# A minibinder at a tryptophan site on chorismate mutase

A tryptophan on a surface helix distinguishes this site on chorismate mutase from Alphaproteobacteria. Around it lie acidic side chains, a few basic ones and a short loop of valines. All structures and outcomes described here are computational predictions, and none is an experimental measurement.

Target sequence: MTLTKPQAVQCQSLTEIREQIDRMDRLIVPLLAERLSYVAQAAAFKPTRADAVVPWRVEDVVSKAKSHAAECGMDLPTIEAIYRALVAASIAHEEQVWDTLNTKE

Starting binder: DPYAGLSPEERRRAEGIVQFEMIQDVKARALASGDRALAERLIDEVVEELRRRFGEHIARTAYEPLMDWLDQQ

Backbone model:
Amino acid sequence: MTLTKPQAVQCQSLTEIREQIDRMDRLIVPLLAERLSYVAQAAAFKPTRADAVVPWRVEDVVSKAKSHAAECGMDLPTIEAIYRALVAASIAHEEQVWDTLNTKE
Amino acid sequence: DPYAGLSPEERRRAEGIVQFEMIQDVKARALASGDRALAERLIDEVVEELRRRFGEHIARTAYEPLMDWLDQQ
Repeated sequence: MTLTKPQAVQCQSLTEIREQIDRMDRLIVPLLAERLSYVAQAAAFKPTRADAVVPWRVEDVVSKAKSHAAECGMDLPTIEAIYRALVAASIAHEEQVWDTLNTKE
Repeated sequence: DPYAGLSPEERRRAEGIVQFEMIQDVKARALASGDRALAERLIDEVVEELRRRFGEHIARTAYEPLMDWLDQQ
């Protein structure tokens, strides 16, 4: 099964729109949590704290996200802004995990 | 300094773009080579250039993903 183009329900009120957004957030947040768990696992493989920041890897992740967004018909500047923020938050979390693994010594 | 006046984050992004382009370029050249030994030498050369321009940690992070990628071709 490949990604399918999203189809939004036609809403007739702001209340209905907010309900649909709330429904989508309940789907999105668990996926973000799973992604973050893999980011946290990466910390154990990093010899230094600075290795949590890999600039070419950031560009690779953003590039792939834009490719996925293009397949879904999503605005590319919007996904880029989202994914750069997501990656920045993920790096900060990875740095925290790295510190936990390496500060008891 | 081509990065003069940039914030640390802007500088990291600009450097990341160059690094990513170098990695994408070597992938294209490795595929076009048609020869595993030549592809490995091309990867070694770009990793060494990443080390010279951006430091050991950048070079270290690029090597295994490039070799893993080559193994999947």

The starting design surrounds the target's W56 with Q19, F20 and I23 from helix 1 and T61, A62 and P65 from helix 3. Each variant is made from, and compared with, the current lead, which is initially this design. All mutations are in the binder.

## The surroundings of W56

In R12M/G16F/I23V/I58F, the original I23 rests on target W56, while R12, G16 and I58 only graze the region around target P55. With these mutations installed, the design is predicted to be a far inferior binder, and it cannot be placed reliably on the target. Crowding by the new phenylalanines is plausible, but no single mutation can be blamed.

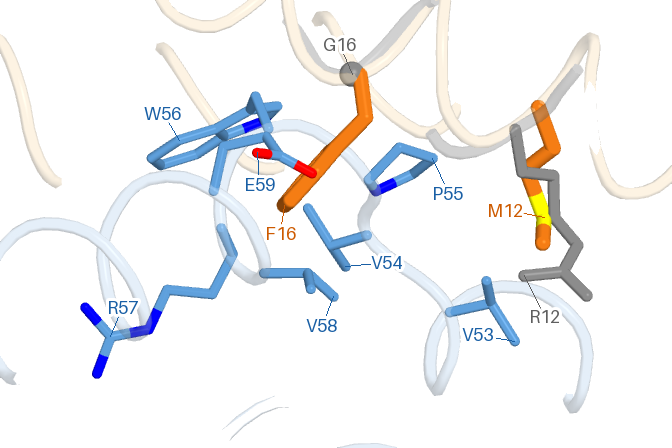
G16F and R12M, laid onto the earlier pose beside target V53 to E59, with old side chains gray, new ones orange and target residues blue. The close-ups each come from a single predicted structure, whose polar contacts are dashed; the text goes by what most predictions agree on, which may be fewer bonds.

F20Y/L42M alters a ring that lies against target W56, E59, D60 and S63, along with a helix 2 leucine that makes no lasting target contact. Predicted affinity is roughly preserved, and the current lead stays. Y20 keeps those contacts except S63, and binder R60 leaves target P47. The site appears to tolerate the added hydroxyl.

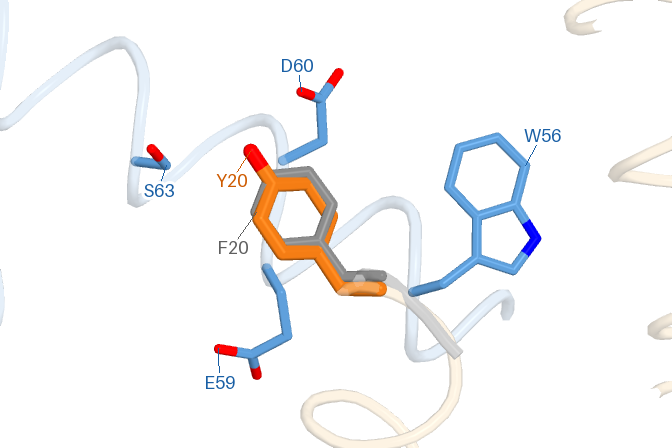
F20Y with target W56, E59, D60 and S63.

I23L/V46L/I58V/P65Y replaces I23 and P65, both against target W56, together with the marginal I58 and the noncontacting V46. Computed affinity is about maintained, and the variant is not adopted. L23 and Y65 still meet W56, although binder F20 loses it and binder R60 loses target P47. Some repacking around the indole seems acceptable.

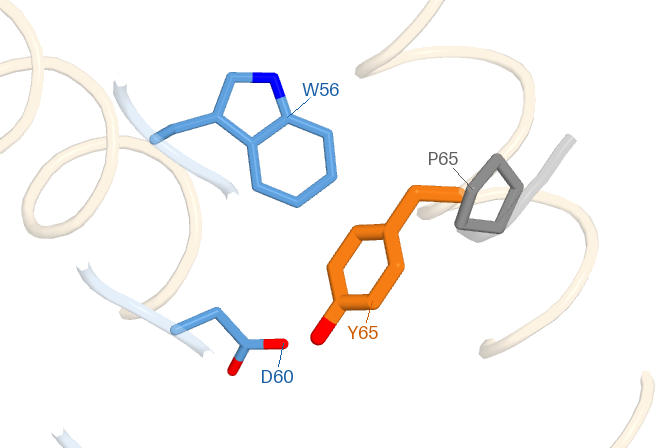
P65Y with target W56 and D60.

I23Y alone puts an aromatic ring in place of the isoleucine touching target W56. The prediction is a large loss in affinity, with no dependable bound arrangement. Since a variant carrying leucine here is tolerated, tyrosine may be too bulky or polar for this space.

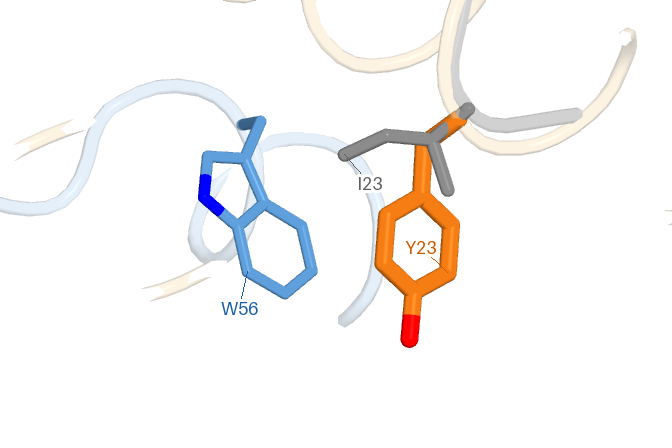
I23Y with target W56.

I58R introduces a charge where isoleucine lightly brushes target P55 and W56. With it installed, the binder is expected to prove far inferior. The modelled complex is uncertain, but a long, charged side chain may be hard to accommodate beside these nonpolar rings.

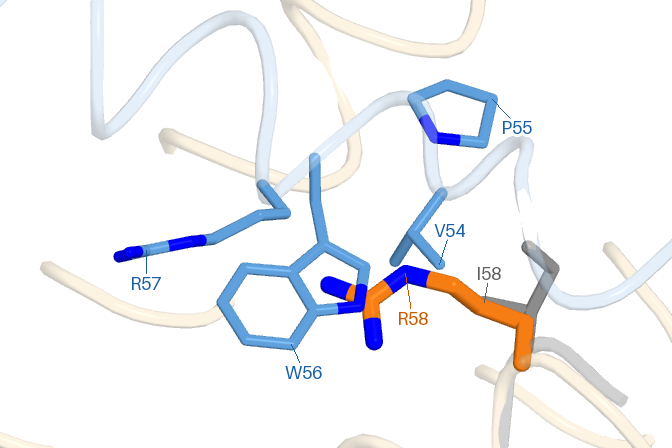
I58R, laid onto the earlier pose beside target V54, P55, W56 and R57.

T61E/P65D replaces a threonine that touches target V54 and hydrogen-bonds to W56, and a proline that also rests on W56. Predicted affinity climbs, and this variant becomes the current lead. E61 forms a salt bridge with target K46 while lying against V54 and W56, and D65 keeps the W56 contact. Binder I58 now settles on V54, whereas binder R60 loses target P47. Glutamate's reach, across a valine to a lysine, probably helps, although the two mutations are not tested apart.

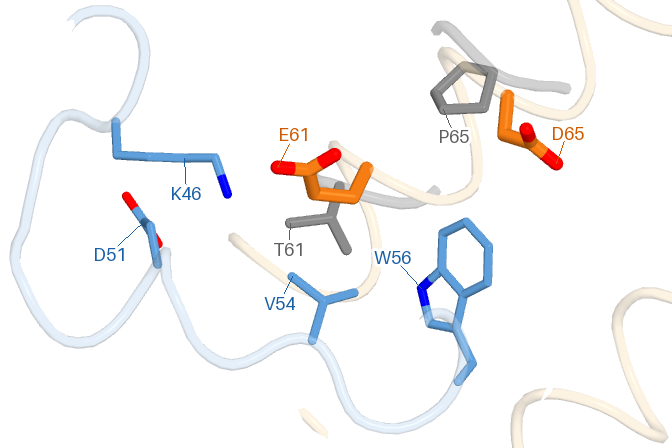
T61E and P65D with target K46, D51, V54 and W56.

## Helix 1 and the acidic surface

R13M/F20Y/L31K/H57T removes an arginine that pairs with target E80 and lies against R84, and a histidine that touches target D51 and hydrogen-bonds to the V53 backbone. It also changes the F20 ring and the noncontacting L31. Computed affinity worsens, and the variant is dropped. M13 retains R84 but has no salt bridge, T57 hydrogen-bonds to D51 instead of V53, and Y20 bonds to target S63. The lost interactions may outweigh the new ones.

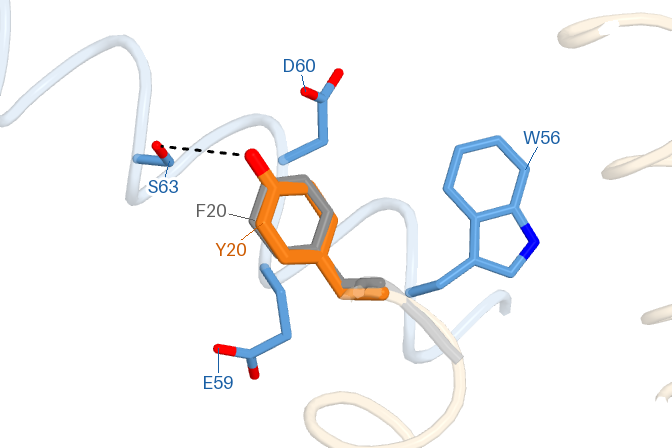
F20Y with target W56, E59, D60 and S63.

R13Y/Q19L/F20K/H57N changes the same interface positions, plus Q19, which leans on target W56 and hydrogen-bonds to its backbone. The prediction is a large loss in affinity, and no trustworthy placement emerges. Removing a salt bridge, a backbone hydrogen bond and aromatic packing together is probably too disruptive.

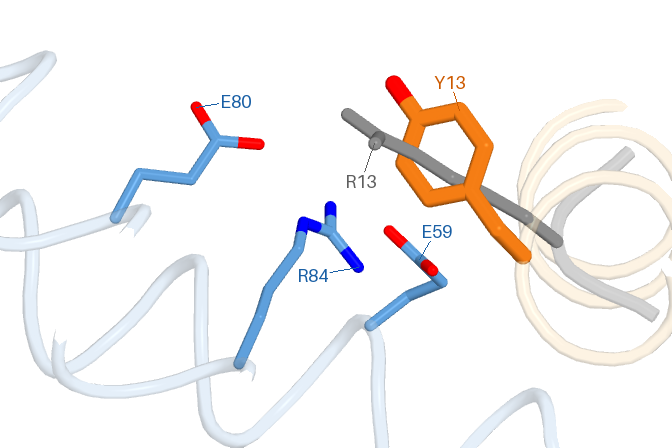
R13Y with target E59, E80 and R84.

F20Y now comes alone, at the ring touching target W56, E59, D60 and S63. The result is modelled as an essentially equivalent binder and is not kept. Y20 hydrogen-bonds to S63 and stays against E59 and D60 but gives up W56, which suggests an even trade.

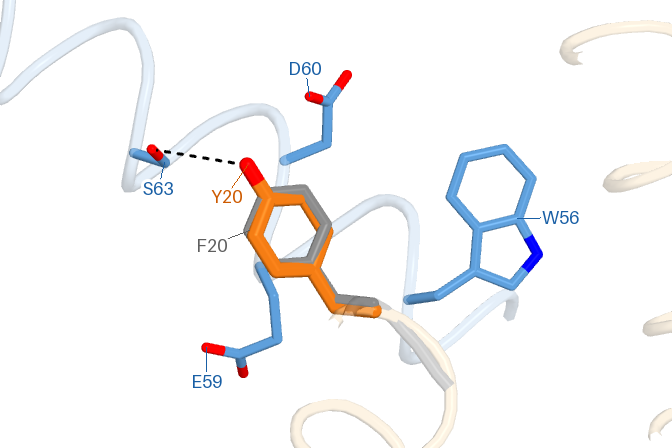
F20Y with target W56, E59, D60 and S63.

I17Y/A62Y enlarges an isoleucine against target E59 and an alanine against target W56. Predicted affinity falls steeply, leaving the binding geometry unresolved. A tyrosine may not fit where alanine's methyl group meets the indole, though position 17 could also contribute.

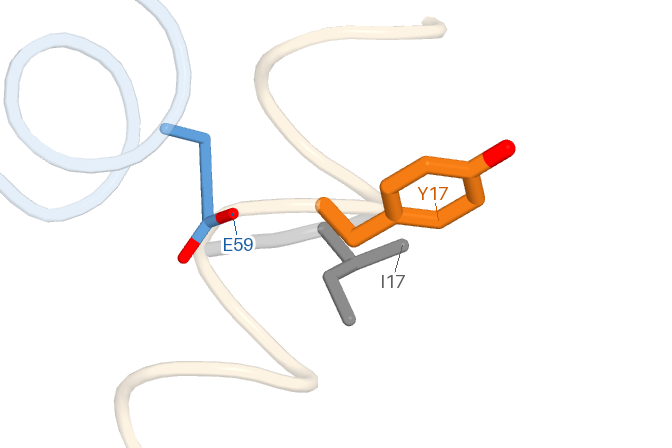
I17Y with target E59.

In R12N/I17E/F20Y/H57W, the old R12 skims target V53 and P55, I17 touches E59, F20 spans W56 to S63, and H57 engages D51 and V53. Computed affinity improves, and all four mutations pass into the current lead. Binder W57 spreads over target F45, K46, P47 and D51, Y20 hydrogen-bonds to target D60 and S63, and N12 remains marginal. E17 sits near the like charge of target E59, but binder R13 gains a salt bridge to E59 that may offset the repulsion. Binder R60 loses its bridge to target D51. The broad packing of W57 is a plausible source of the gain, although this variant does not isolate it.

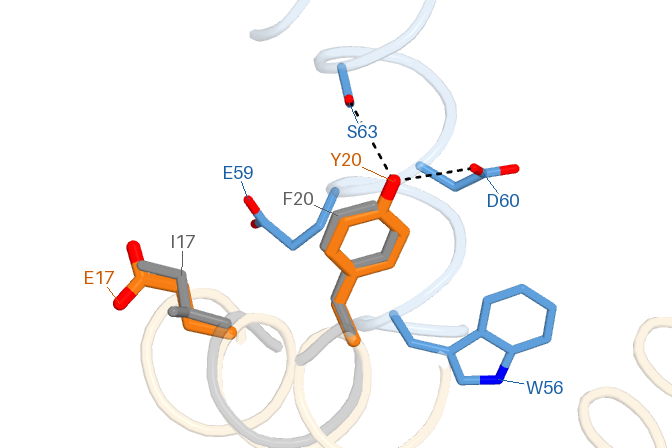
F20Y and I17E with target W56, E59, D60 and S63.

## The flanks of the interface

Y3F removes a hydroxyl from a loop residue with no persistent target contact. The prediction is no real difference, so the current lead stands. F3 is similarly disengaged, which probably explains the indifference.

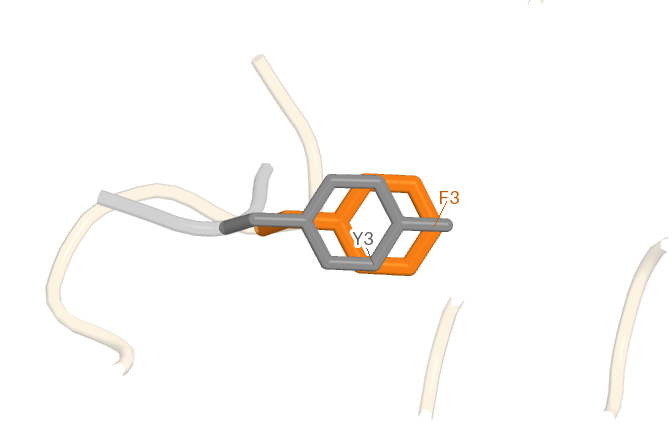
Y3F, with no target residue near enough to be drawn.

Y20W replaces the tyrosine that lies along target E59, D60 and S63 and hydrogen-bonds to D60 and S63. With tryptophan installed, the binder is expected to be about equivalent, and Y20 is retained. W20 keeps the packing and the D60 bond, loses the S63 bond and reaches target W56. This position seems to accept aromatic rings of several sizes.

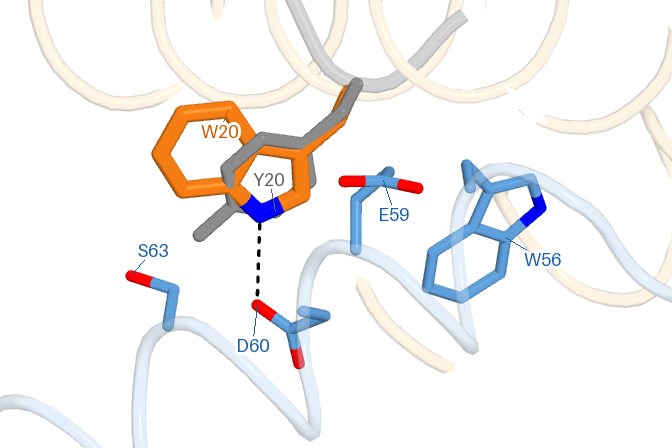
Y20W with target W56, E59, D60 and S63.

W57D exchanges the indole covering target F45, K46, P47 and D51 for a short acid. Predicted affinity drops sharply. D57 loses that packing and brings its negative charge close to D51. The binder also forfeits the bond from Y20 to target D60, the I58 contact with target V54 and the E61 bridge to target K46. Lost surface and repulsion together appear to unsettle the wider interface.

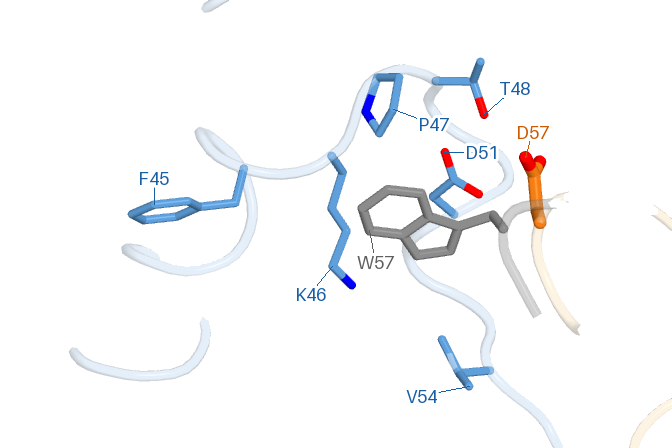
W57D with target F45, K46, P47 and D51.

N12W places a large ring where asparagine only skirts target V53 and P55. Computed affinity worsens greatly. W12 rests against V53, while binder Y20 loses its hydrogen bond to target D60. The ring may nudge helix 1 aside, but these contacts do not explain so large a loss.

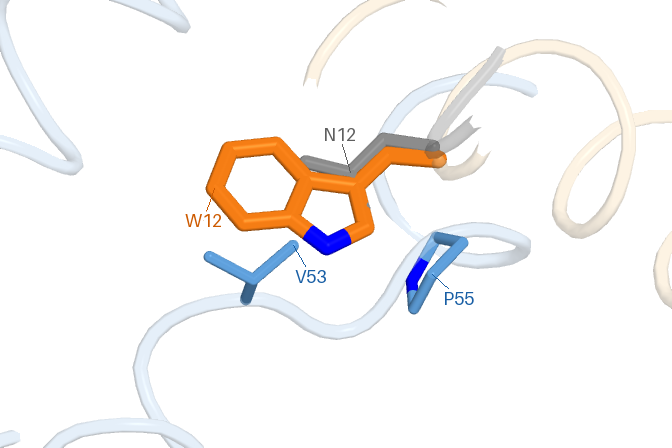
N12W with target V53 and P55.

N12R/R13I/Q19Y/I58L changes the marginal N12, the arginine bridging target E59 and E80, the glutamine bonded to the target W56 backbone, and the isoleucine on target V54. The prediction is a large loss in affinity, without a credible docked structure. Because earlier leads carry R12, the other mutations are likelier causes, particularly those removing polar anchors.

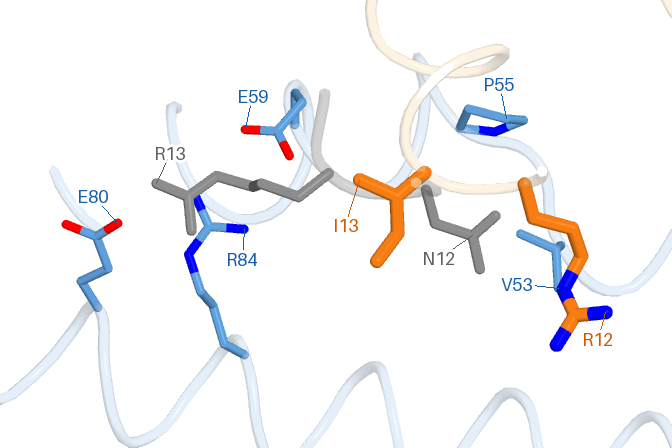
R13I and N12R with target V53, P55, E59, E80 and R84.

R13Y/E17Y/I23M/E61V replaces the same arginine, E17 beside target E59, I23 on target W56, and E61, which pairs with target K46 and touches V54. The result is predicted to be a far inferior binder whose position on the target is unclear. Losing salt bridges from both contacting helices is a reasonable explanation, and the current lead is unchanged.

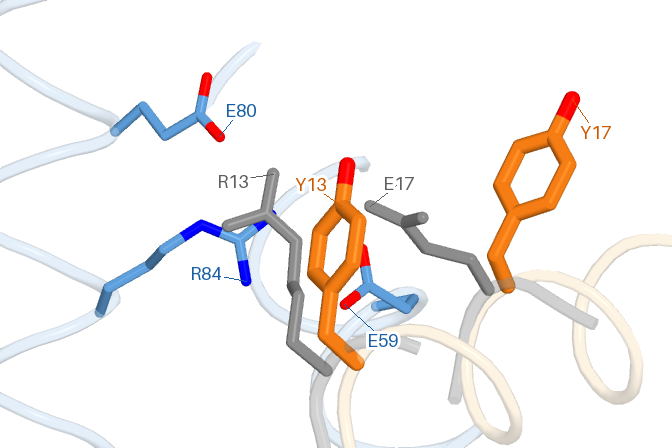
R13Y and E17Y with target E59, E80 and R84.

R60Y replaces a helix 3 arginine that no longer holds any stable contact with the target. Predicted affinity climbs, and the mutation is kept. Y60 makes no stable contact either, so the interface contacts do not account for the gain.

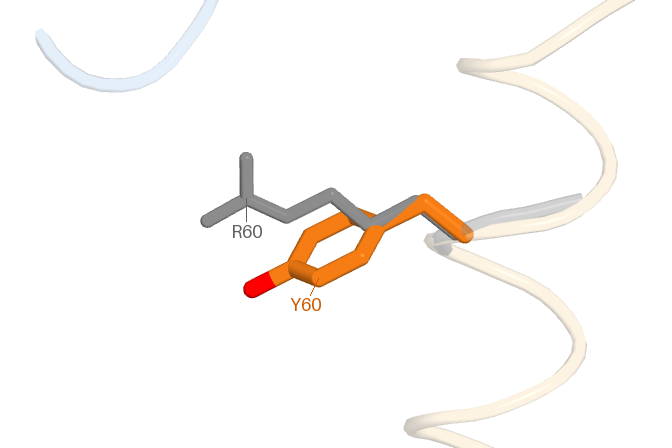
R60Y, with no target residue near enough to be drawn.

## The interface as a whole

The best design carries R12N/I17E/F20Y/H57W/R60Y/T61E/P65D. It is predicted to bind far better than the start, and its interface is modelled with confidence.

Final binder: DPYAGLSPEERNRAEGEVQYEMIQDVKARALASGDRALAERLIDEVVEELRRRFGEWIAYEAYEDLMDWLDQQ

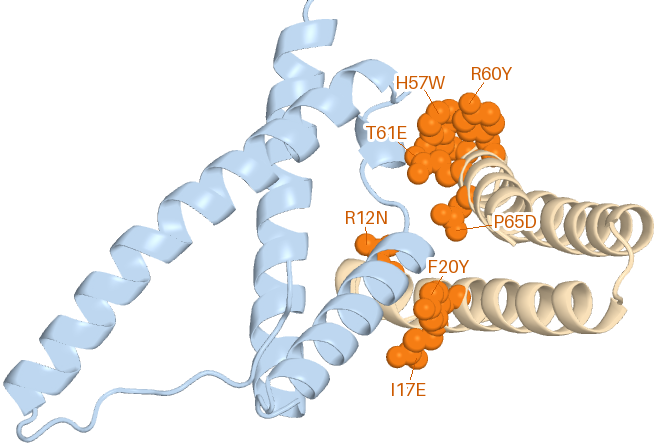
The final complex, with the target pale blue, the binder pale orange and side chains that differ from the start as orange spheres.

The predictions favor a binder that encloses target W56 with modestly sized side chains: a glutamine at 19 to bond with its backbone, an aliphatic residue at 23, alanine at 62, and isoleucine at 58, which finally rests on target V54 and hydrogen-bonds to W56 through its own backbone. Position 65 appears more permissive. Beside this centre they favor an aromatic ring at 20, against target E59, D60 and S63, and tryptophan at 57, over target K46, P47 and D51. Complementary charges complete the interface, with R13 pairing with target E59 and E80, and E61 with target K46, although the evidence for these, as for positions 19 and 62, comes from combined mutations. Tyrosine at 60 is favored for reasons that remain unclear.

The predictions disfavor tryptophan at 12, tyrosine at 23, aspartate at 57 and arginine at 58, each of which is very costly alone. They also disfavor every tested combination that removes R13 or puts a large ring at the small positions 16 and 62.